# Nanobody design against carnitine operon protein CaiE

The target was CaiE, a protein encoded in the bacterial carnitine operon; the sequence used may represent a single domain.

Target sequence: MFQIGHGAIIHGCVIGENVIIGMNSTILNDAIIGNDSIVGAGSVVTEGKKFPDRSLILGTPGKVIRELTDEKIRQNALVYVELAKQSQFSISK

The site consisted mostly of loops, with exposed backbone and hydrophobic side chains bordered by charged residues. The binder was a nanobody of 122 residues.

Starting nanobody sequence: QVQLVESGGGVVQAGGSLRLSCAASGSTSSIDGMAWYRQAPGNVRRLVAAITRRKGVTNYEDSVRGRFTISRDNAENTVSLQMNSLKPEDTAIYYCNVSYRDPSTGRYVNSWGQGTQVTVSS

Predicted structure:
Amino acid sequence: MFQIGHGAIIHGCVIGENVIIGMNSTILNDAIIGNDSIVGAGSVVTEGKKFPDRSLILGTPGKVIRELTDEKIRQNALVYVELAKQSQFSISK
Amino acid sequence: QVQLVESGGGVVQAGGSLRLSCAASGSTSSIDGMAWYRQAPGNVRRLVAAITRRKGVTNYEDSVRGRFTISRDNAENTVSLQMNSLKPEDTAIYYCNVSYRDPSTGRYVNSWGQGTQVTVSS
Repeated sequence: MFQIGHGAIIHGCVIGENVIIGMNSTILNDAIIGNDSIVGAGSVVTEGKKFPDRSLILGTPGKVIRELTDEKIRQNALVYVELAKQSQFSISK
Repeated sequence: QVQLVESGGGVVQAGGSLRLSCAASGSTSSIDGMAWYRQAPGNVRRLVAAITRRKGVTNYEDSVRGRFTISRDNAENTVSLQMNSLKPEDTAIYYCNVSYRDPSTGRYVNSWGQGTQVTVSS
């Protein structure tokens, strides 16, 4: 499961589990984003780029800035759970 | 709509090999990428190997790099995972996945197979 921010453009790529795609970012053809990664808002992942698990990806062009810590990955997963609860709750009402 | 059917799972001793296969059918012309995920007991499903449609770019989870090989046949819309040097920690349900942009909604969509069990005994 991955989360897509407003205005993100995703095109011809593969995205792993527990990934956050920041607002107004672009992911181009043949890119592969590993599990537990973040593509920062406004970043452009260019064609054919592949990123390992646990990557923080920023910039135009997107580059790995650092490896994400276990705590940050856990925090990101908890955010996914909270957003899913809010969405399901809102839809039910 | 894309339907996926996996095959090739089973029980194997450590050090052995298996080859998983996945056939995609339906609206396959817009598939952007094909992948294998796995879910070990008590864990979330994780991307293991991926291959993109246009250029065949591949990527692998670190724990399987050098042991697993993903390949595809675009003419038959199949993706395979050759798994060599299997270890007990490779035991999981393996899921085939395809990614595409739904032309009717414009949204990015994933389709999943039913899963095939791989069990590696020590």

The nanobody's CDR1 and CDR3 loops met the target's Ile10 to Val14. CDR2 lay over target residues Asn29 to Ile32 and reached Lys50 and Phe51, while the framework contacted the target's Ile15, Gly16, Asn35 and Asp36. Numbering runs sequentially along each chain and follows no antibody scheme.

All structures and binding changes came from computational prediction, and none was measured in the lab. Each trial edited the best design so far, called the reference. Edited positions always belong to the nanobody, and their contact partners to the target.

## 1. Position 52

The first edit changed threonine 52 to lysine in CDR2. The threonine had hydrogen-bonded to Asp30 and packed against both Asp30 and Ile32. This edit was expected to reduce affinity sharply, and no reliable binding pose emerged. Although lysine could in principle pair with Asp30, its long, charged side chain may have fitted poorly beside the hydrophobic Ile32.

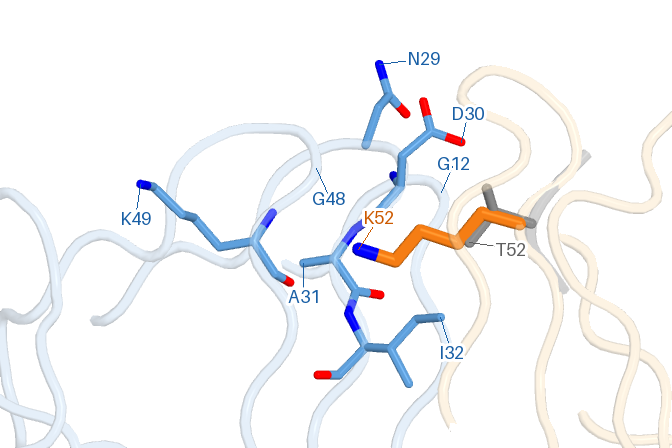
Threonine 52 to lysine, overlaid on the reference pose near Asp30 and Ile32, with the old side chain gray, the new one orange and target residues blue. In every panel, a dashed line is a polar contact in that particular model; the discussion ignores those that don't recur across predictions.

## 2. Positions 99 and 108

Two CDR3 edits came together: serine 99 to leucine and tyrosine 108 to phenylalanine. The serine had only grazed Cys13, while the tyrosine rested on Ile10 and hydrogen-bonded to the Cys13 backbone. Predicted affinity fell steeply, and the model could not place the nanobody with confidence. Leucine's bulk may have crowded the Cys13 loop, though the edits were not tested separately.

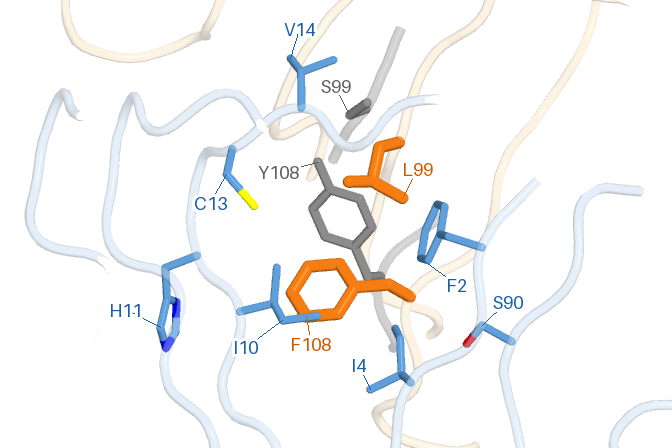
Serine 99 to leucine and tyrosine 108 to phenylalanine, with the target's Ile10, Cys13 and Val14.

## 3. Positions 33 and 35

In CDR1, the edits were glycine 33 to glutamate and alanine 35 to glycine. Both original residues had made only slight contact with Val14. A large reduction in affinity was expected, with no dependable pose. Glutamate may have forced a charge against a hydrophobic residue, or the new glycine may have loosened the fold.

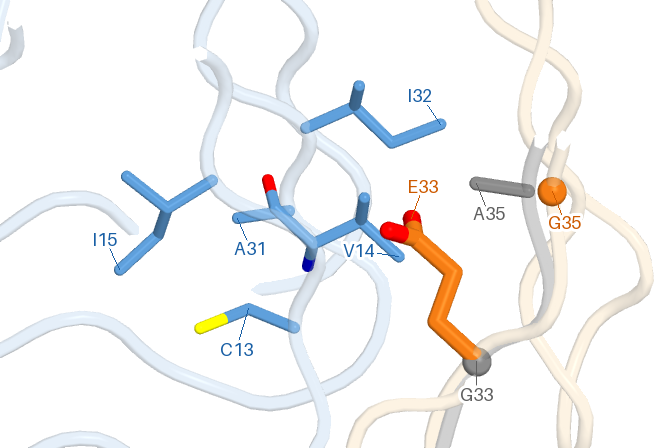
Glycine 33 to glutamate and alanine 35 to glycine, overlaid on the reference pose near the target's Val14 and Ile32.

## 4. Position 110

A single CDR3 edit changed asparagine 110 to tyrosine. The asparagine had scarcely reached Phe2. The edit was expected to enhance affinity, and this design became the reference.

Tyr110 packed against Phe2 and hydrogen-bonded to the Ile15 backbone. Nearby, the nanobody's Ser99 gained a hydrogen bond to the Cys13 backbone, and its Tyr108 now packed on Cys13. Tyrosine probably suited this spot because it offered both a ring for the exposed phenylalanine and a hydroxyl for the backbone.

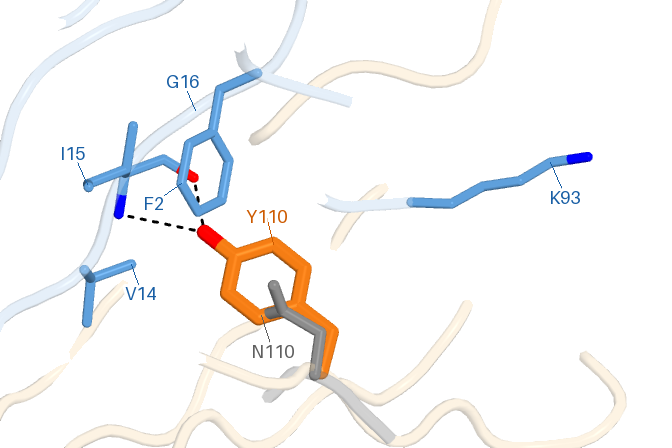
Asparagine 110 to tyrosine, with the target's Phe2, Val14 and Ile15.

## 5. Positions 54 and 58

This trial combined arginine 54 to phenylalanine with threonine 58 to valine, both in CDR2. The arginine had leaned on Asn29, and the threonine's backbone had hydrogen-bonded to Lys50. The pair was expected to reduce affinity greatly, and the complex became uncertain. A hydrophobic ring may have been out of place beside the polar Asn29 and Asp30; valine could in principle have kept the backbone bond.

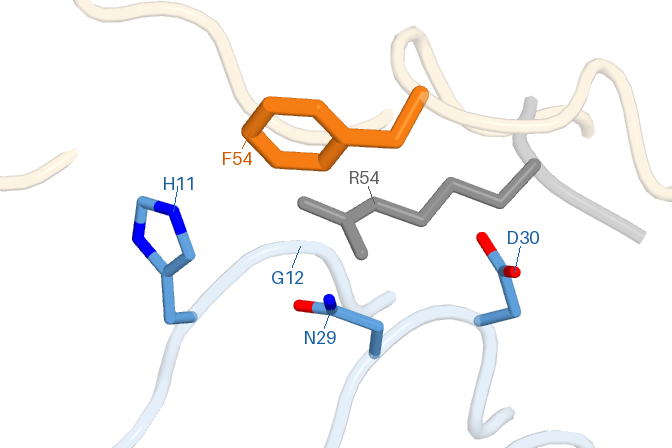
Arginine 54 to phenylalanine, with the target's Asn29 and Asp30.

## 6. Positions 54 and 110

Next came arginine 54 to lysine and tyrosine 110 to glutamate. The arginine had contacted Asn29, and the tyrosine had engaged Phe2 and the Ile15 backbone. Expected affinity dropped far below that of the reference, and no convincing pose was found. Since lysine preserved the positive charge, the likelier cause was an acid replacing the ring beside Phe2.

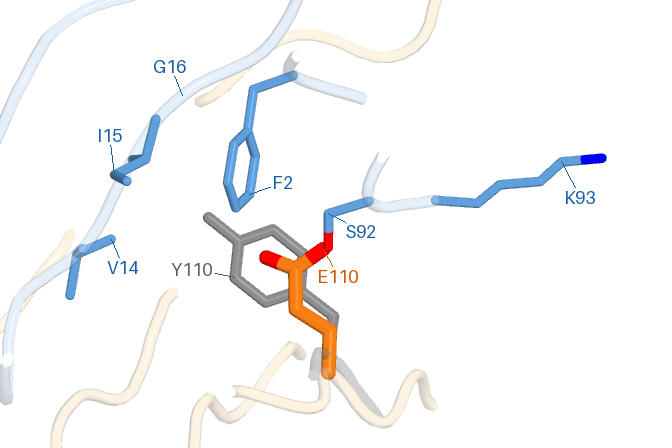
Tyrosine 110 to glutamate, overlaid on the reference pose near the target's Phe2 and Ile15.

## 7. Positions 52 and 54

The edits were threonine 52 to proline and arginine 54 to phenylalanine. The threonine had sat against Asp30 and Ile32, and the arginine against Asn29. Together they were expected to reduce affinity severely, leaving the binding mode unresolved. Proline removes a backbone hydrogen-bond donor and may have distorted CDR2, but the phenylalanine was also a plausible cause.

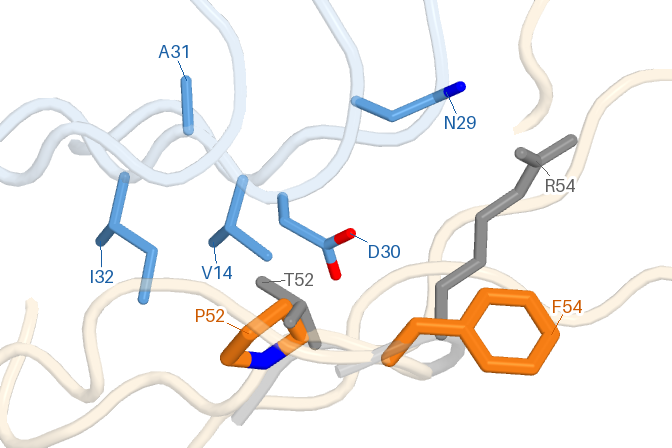
Threonine 52 to proline and arginine 54 to phenylalanine, overlaid on the reference pose near the target's Asn29, Asp30 and Ile32.

## 8. Positions 59 and 110

Here asparagine 59 to valine accompanied tyrosine 110 to methionine. The asparagine, in CDR2, had packed on Ile32 and Lys50 and hydrogen-bonded to the Phe51 backbone; the tyrosine had bridged Phe2 and Ile15. The model predicted a major loss of affinity and gave no trustworthy pose. Both replacements lacked the polar groups that had reached the target's backbone, which may explain the result.

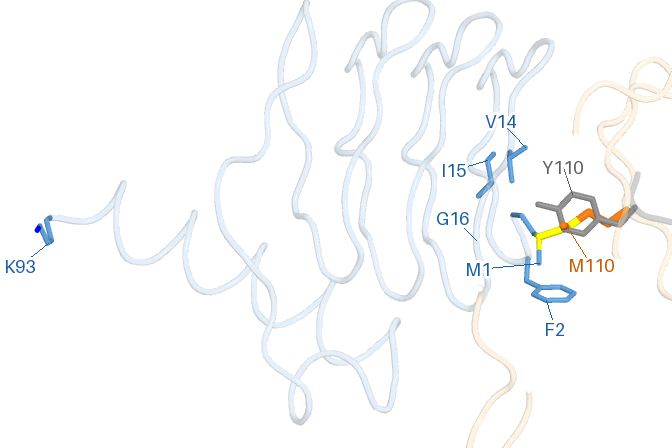
Tyrosine 110 to methionine, with the target's Met1, Phe2 and Ile15.

## 9. Positions 33 and 108

This variant carried glycine 33 to tyrosine and tyrosine 108 to lysine. The glycine had lain at the edge of Val14, while Tyr108 had covered Phe2, Ile10 and Cys13 and bonded to the Cys13 backbone. Affinity was expected to be much reduced, and the nanobody had no clear placement. Position 33 may have lacked room for a ring, and lysine was probably a poor cover for a hydrophobic patch.

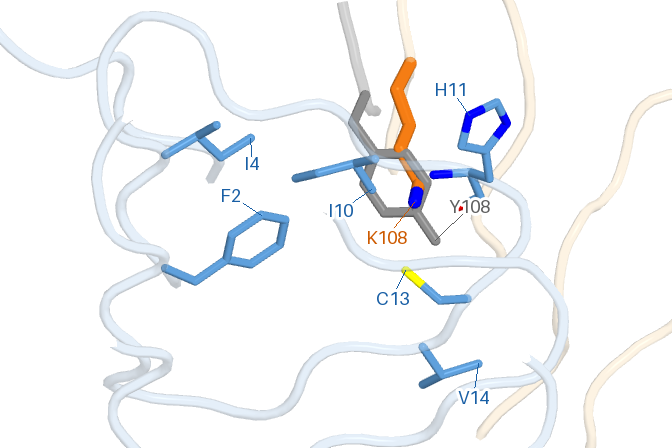
Tyrosine 108 to lysine, overlaid on the reference pose near the target's Phe2, Ile10 and Cys13.

## 10. Positions 99 and 110

Within CDR3, serine 99 to isoleucine was paired with tyrosine 110 to threonine. The serine had hydrogen-bonded to the Cys13 backbone, and the tyrosine had contacted Phe2 and Ile15. A steep reduction in predicted affinity followed, without a credible pose. Isoleucine had no hydroxyl to offer, and threonine was probably too short to replace the tyrosine.

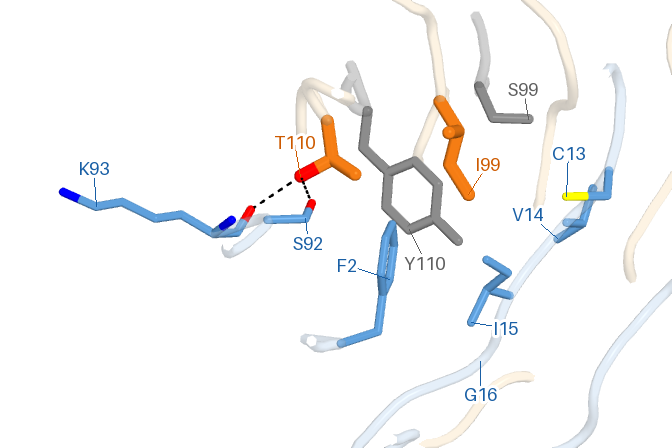
Serine 99 to isoleucine and tyrosine 110 to threonine, with the target's Phe2, Cys13 and Ile15.

## 11. Positions 52 and 110

The trial joined threonine 52 to isoleucine with tyrosine 110 to aspartate. The threonine had touched Asp30 and Ile32, and the tyrosine Phe2 and Ile15. These edits were expected to reduce affinity by a wide margin, and no pose could be trusted. A short acid beside Phe2 was a likely cause, though this pair alone could not settle it.

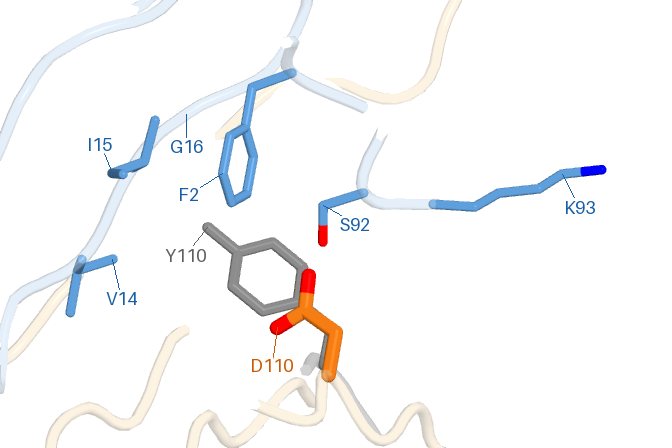
Tyrosine 110 to aspartate, overlaid on the reference pose near the target's Phe2 and Ile15.

## 12. Positions 54 and 58

Arginine 54 to phenylalanine returned, now with threonine 58 to histidine. The original residues had provided packing on Asn29 and a backbone hydrogen bond to Lys50, respectively. The expected effect was a large reduction in affinity, with the pose left in doubt. Every variant carrying Phe54 had fared this way, which implicated the ring, although it was never tried alone.

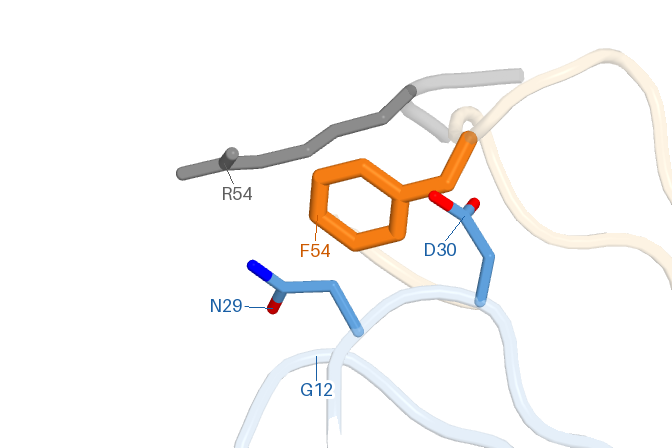
Arginine 54 to phenylalanine, overlaid on the reference pose near the target's Gly12, Asn29 and Asp30.

## 13. Positions 52 and 108

The edits were threonine 52 to leucine and tyrosine 108 to glutamate. The threonine had contacted Asp30 and Ile32, and the tyrosine had lain across Phe2, Ile10 and Cys13. Modelled affinity fell heavily, and the chains had no well-defined arrangement. Glutamate probably clashed with the character of that hydrophobic patch, while leucine's share remained unknown.

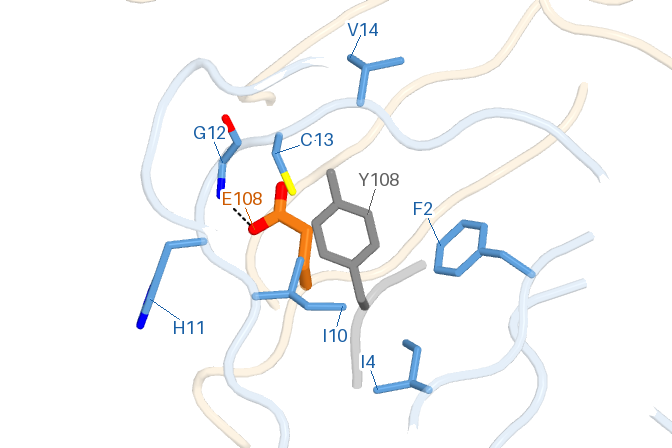
Tyrosine 108 to glutamate, with the target's Phe2, Ile10 and Cys13.

## 14. Positions 50 and 59

CDR2 received alanine 50 to glycine and asparagine 59 to glycine. The alanine had nestled against Val14 and Ile32, and the asparagine had contacted Ile32, Lys50 and the Phe51 backbone. The combination was expected to reduce affinity drastically and yielded no reliable complex. Removing both side chains probably left Ile32 poorly covered and made CDR2 more flexible.

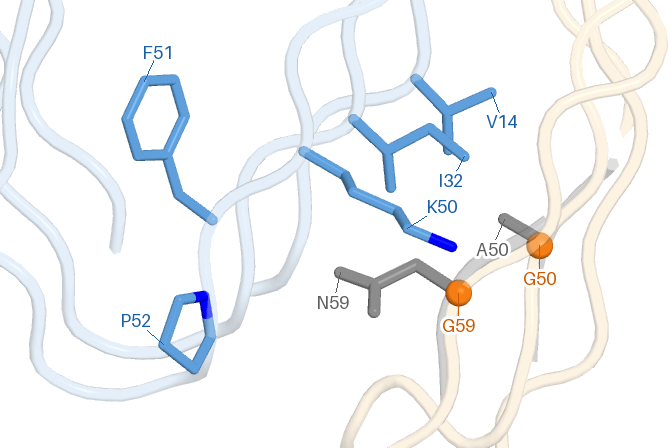
Alanine 50 to glycine and asparagine 59 to glycine, overlaid on the reference pose near the target's Val14, Ile32 and Lys50.

## 15. Positions 32 and 59

This trial combined aspartate 32 to histidine in CDR1 with asparagine 59 to tryptophan. The aspartate had packed on Gly12, and the asparagine had contacted Ile32, Lys50 and the Phe51 backbone. Affinity was expected to be enhanced, so both edits entered the reference.

His32 stayed against Gly12. Trp59 kept the asparagine's contacts, including the hydrogen bond, and extended to Gly34 and Asp53. Elsewhere on the nanobody, Val57 gained packing on Lys50 and Ser99 lost its bond to Cys13. Tryptophan's broad ring and hydrogen-bond donor offered a plausible explanation, but histidine may also have contributed.

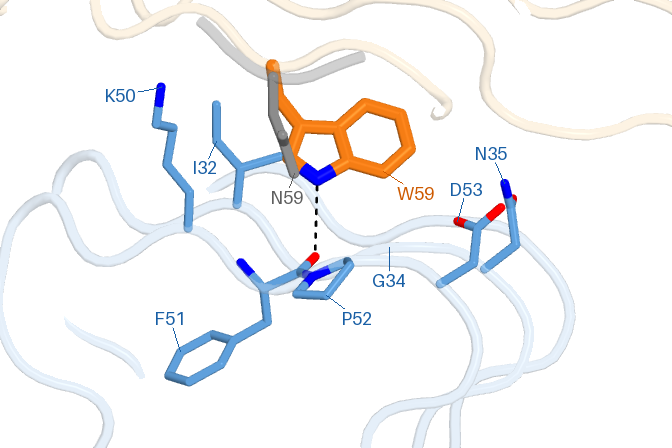
Asparagine 59 to tryptophan, with the target's Ile32, Gly34, Lys50, Phe51 and Asp53.

## 16. Positions 99 and 108

Serine 99 to threonine was tried with tyrosine 108 to phenylalanine. The serine had brushed Cys13 and Val14; the tyrosine had packed on Phe2, Ile10 and Cys13 and bonded to the Cys13 backbone. Expected affinity was essentially unchanged, and the reference was kept.

Thr99 only skimmed Cys13, and Phe108 retained the packing without the hydrogen bond. The ring therefore seemed to matter more than its hydroxyl. This also pointed to leucine as the problem in trial 2, albeit in a different background.

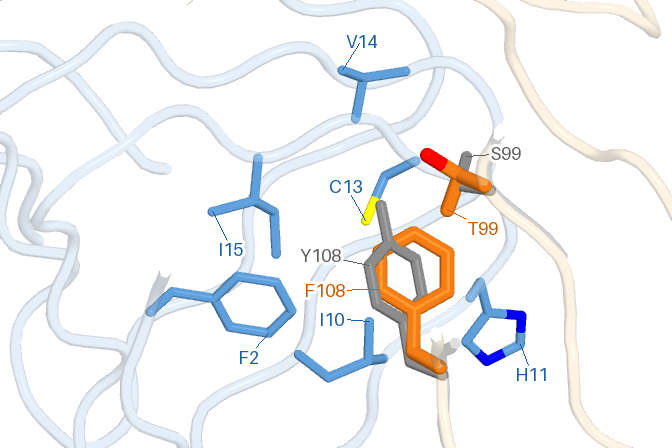
Serine 99 to threonine and tyrosine 108 to phenylalanine, with the target's Phe2, Ile10 and Cys13.

## 17. Position 54

The sole edit was arginine 54 to threonine. In the current reference, the arginine formed salt bridges with Asp30 and Glu47. Little change in affinity was expected, and the edit was not carried forward.

Thr54 hydrogen-bonded to Asp30 through its backbone. The nanobody's Arg45 gained a salt bridge with Glu17, its Lys55 packed on Glu47, and its Ser99 bonded to Cys13 again. Meanwhile, its Arg101 lost a bond to Ile10, and its Tyr108 lost Phe2 packing and the Cys13 bond. These shifts may have balanced out, and the arginine's salt bridges appeared dispensable.

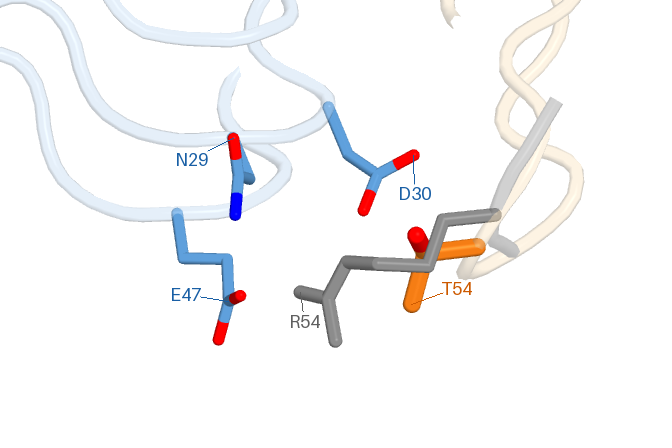
Arginine 54 to threonine, with the target's Asn29, Asp30 and Glu47.

## 18. Positions 32 and 59

The edits were histidine 32 to leucine and tryptophan 59 to histidine. His32 had rested on Gly12, while Trp59 had spanned Ile32, Gly34, Lys50 and Asp53 and bonded to the Phe51 backbone. The pair was expected to reduce affinity substantially.

Leu32 still packed on Gly12, and the nanobody's Ser99 recovered its Cys13 bond, but His59 touched only Ile32. The smaller ring's lost coverage and hydrogen bond were the likeliest cause, though leucine could not be ruled out.

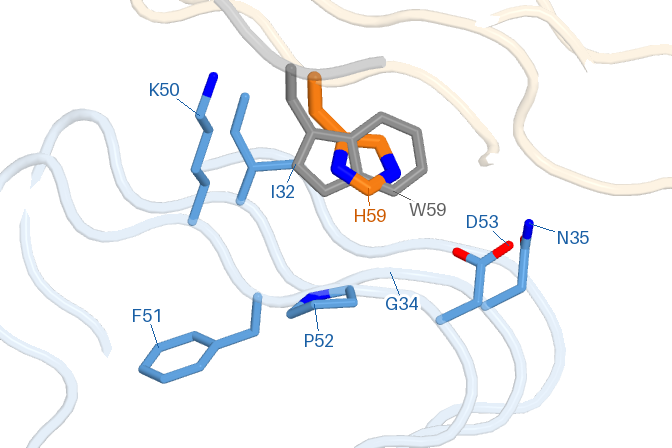
Tryptophan 59 to histidine, with the target's Ile32, Gly34, Lys50, Phe51 and Asp53.

## 19. Positions 52 and 101

Threonine 52 to isoleucine was combined with arginine 101 to histidine in CDR3. The threonine had hydrogen-bonded to Asp30 and packed on Asp30 and Ile32, and the arginine had bonded to the Ile10 backbone. The edits were expected to enhance affinity, and both were kept.

Ile52 preserved the packing without the hydrogen bond, and His101 made no consistent contact. The nanobody's His32 now packed on Asn29 and hydrogen-bonded to Asp30, while its Arg45 formed a salt bridge with Glu17. Its Arg54 lost the salt bridge to Asp30, and its Lys55 left that residue too.

Isoleucine, branched like threonine, may have suited the target's Ile32 while His32 took over the polar contact, but neither edit was isolated. The result also suggested that Asp110 had driven the loss in trial 11, although the background had since changed.

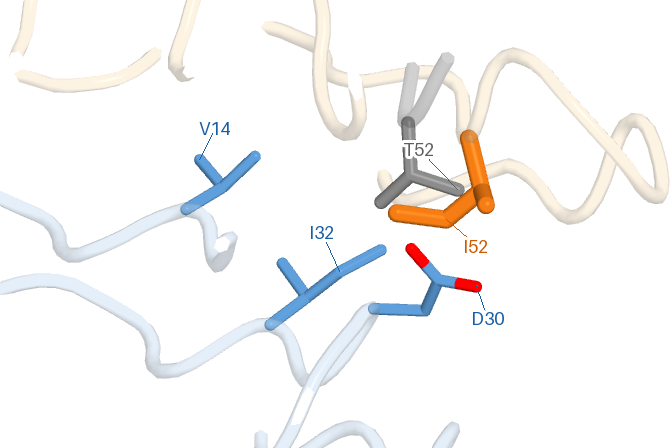
Threonine 52 to isoleucine, with the target's Val14, Asp30 and Ile32.

## The resulting design

Trial 19 gave the best design overall, carrying His32, Ile52, Trp59, His101 and Tyr110. It was expected to enhance affinity greatly over the starting nanobody, and its interface was predicted with confidence.

Final nanobody sequence: QVQLVESGGGVVQAGGSLRLSCAASGSTSSIHGMAWYRQAPGNVRRLVAAIIRRKGVTWYEDSVRGRFTISRDNAENTVSLQMNSLKPEDTAIYYCNVSYHDPSTGRYVYSWGQGTQVTVSS

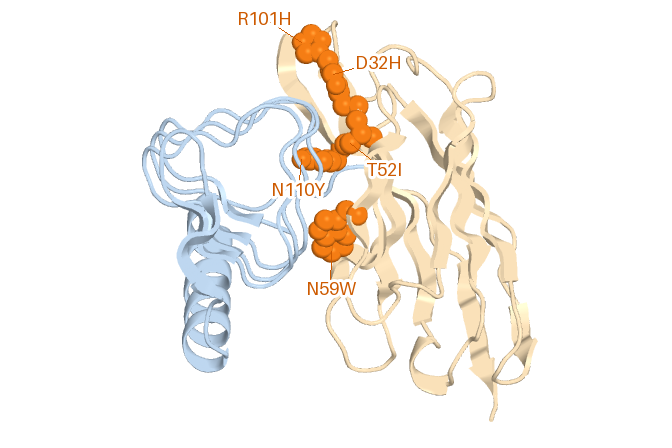
The whole final complex, with the target pale blue, the nanobody pale orange and side chains that differ from the start as orange spheres.

## What the predictions favored

The predictions favored aromatic side chains that could also hydrogen-bond to the target's exposed backbone. The nanobody's Tyr110, the only gain isolated by a single edit, covered Phe2 and in the final model bonded to the Cys13 backbone. Its Trp59 covered Ile32, Gly34 and Asp53 and bonded to the Phe51 backbone. At position 108, which ended against His11 and Gly12, tyrosine or phenylalanine appeared acceptable.

The target's Val14 and Ile32 were matched by compact hydrophobic residues, the nanobody's Ala50 and Ile52, while its His32 supplied a polar partner for Asp30. Position 99 appeared to suit serine or threonine. The untested framework residues Tyr37, Arg45, Arg46 and Leu47 held the target's Val14 to Glu17, Asn35, Asp36 and Asp53, with the arginines pairing with the acids.

Lysine at nanobody position 52 was disfavored on its own. The other warnings came from paired edits and were less certain: charges at 108, non-aromatic replacements for Tyr110, large side chains at 33 or 99, phenylalanine at 54, glycine at 50, and glycine, valine or histidine at 59.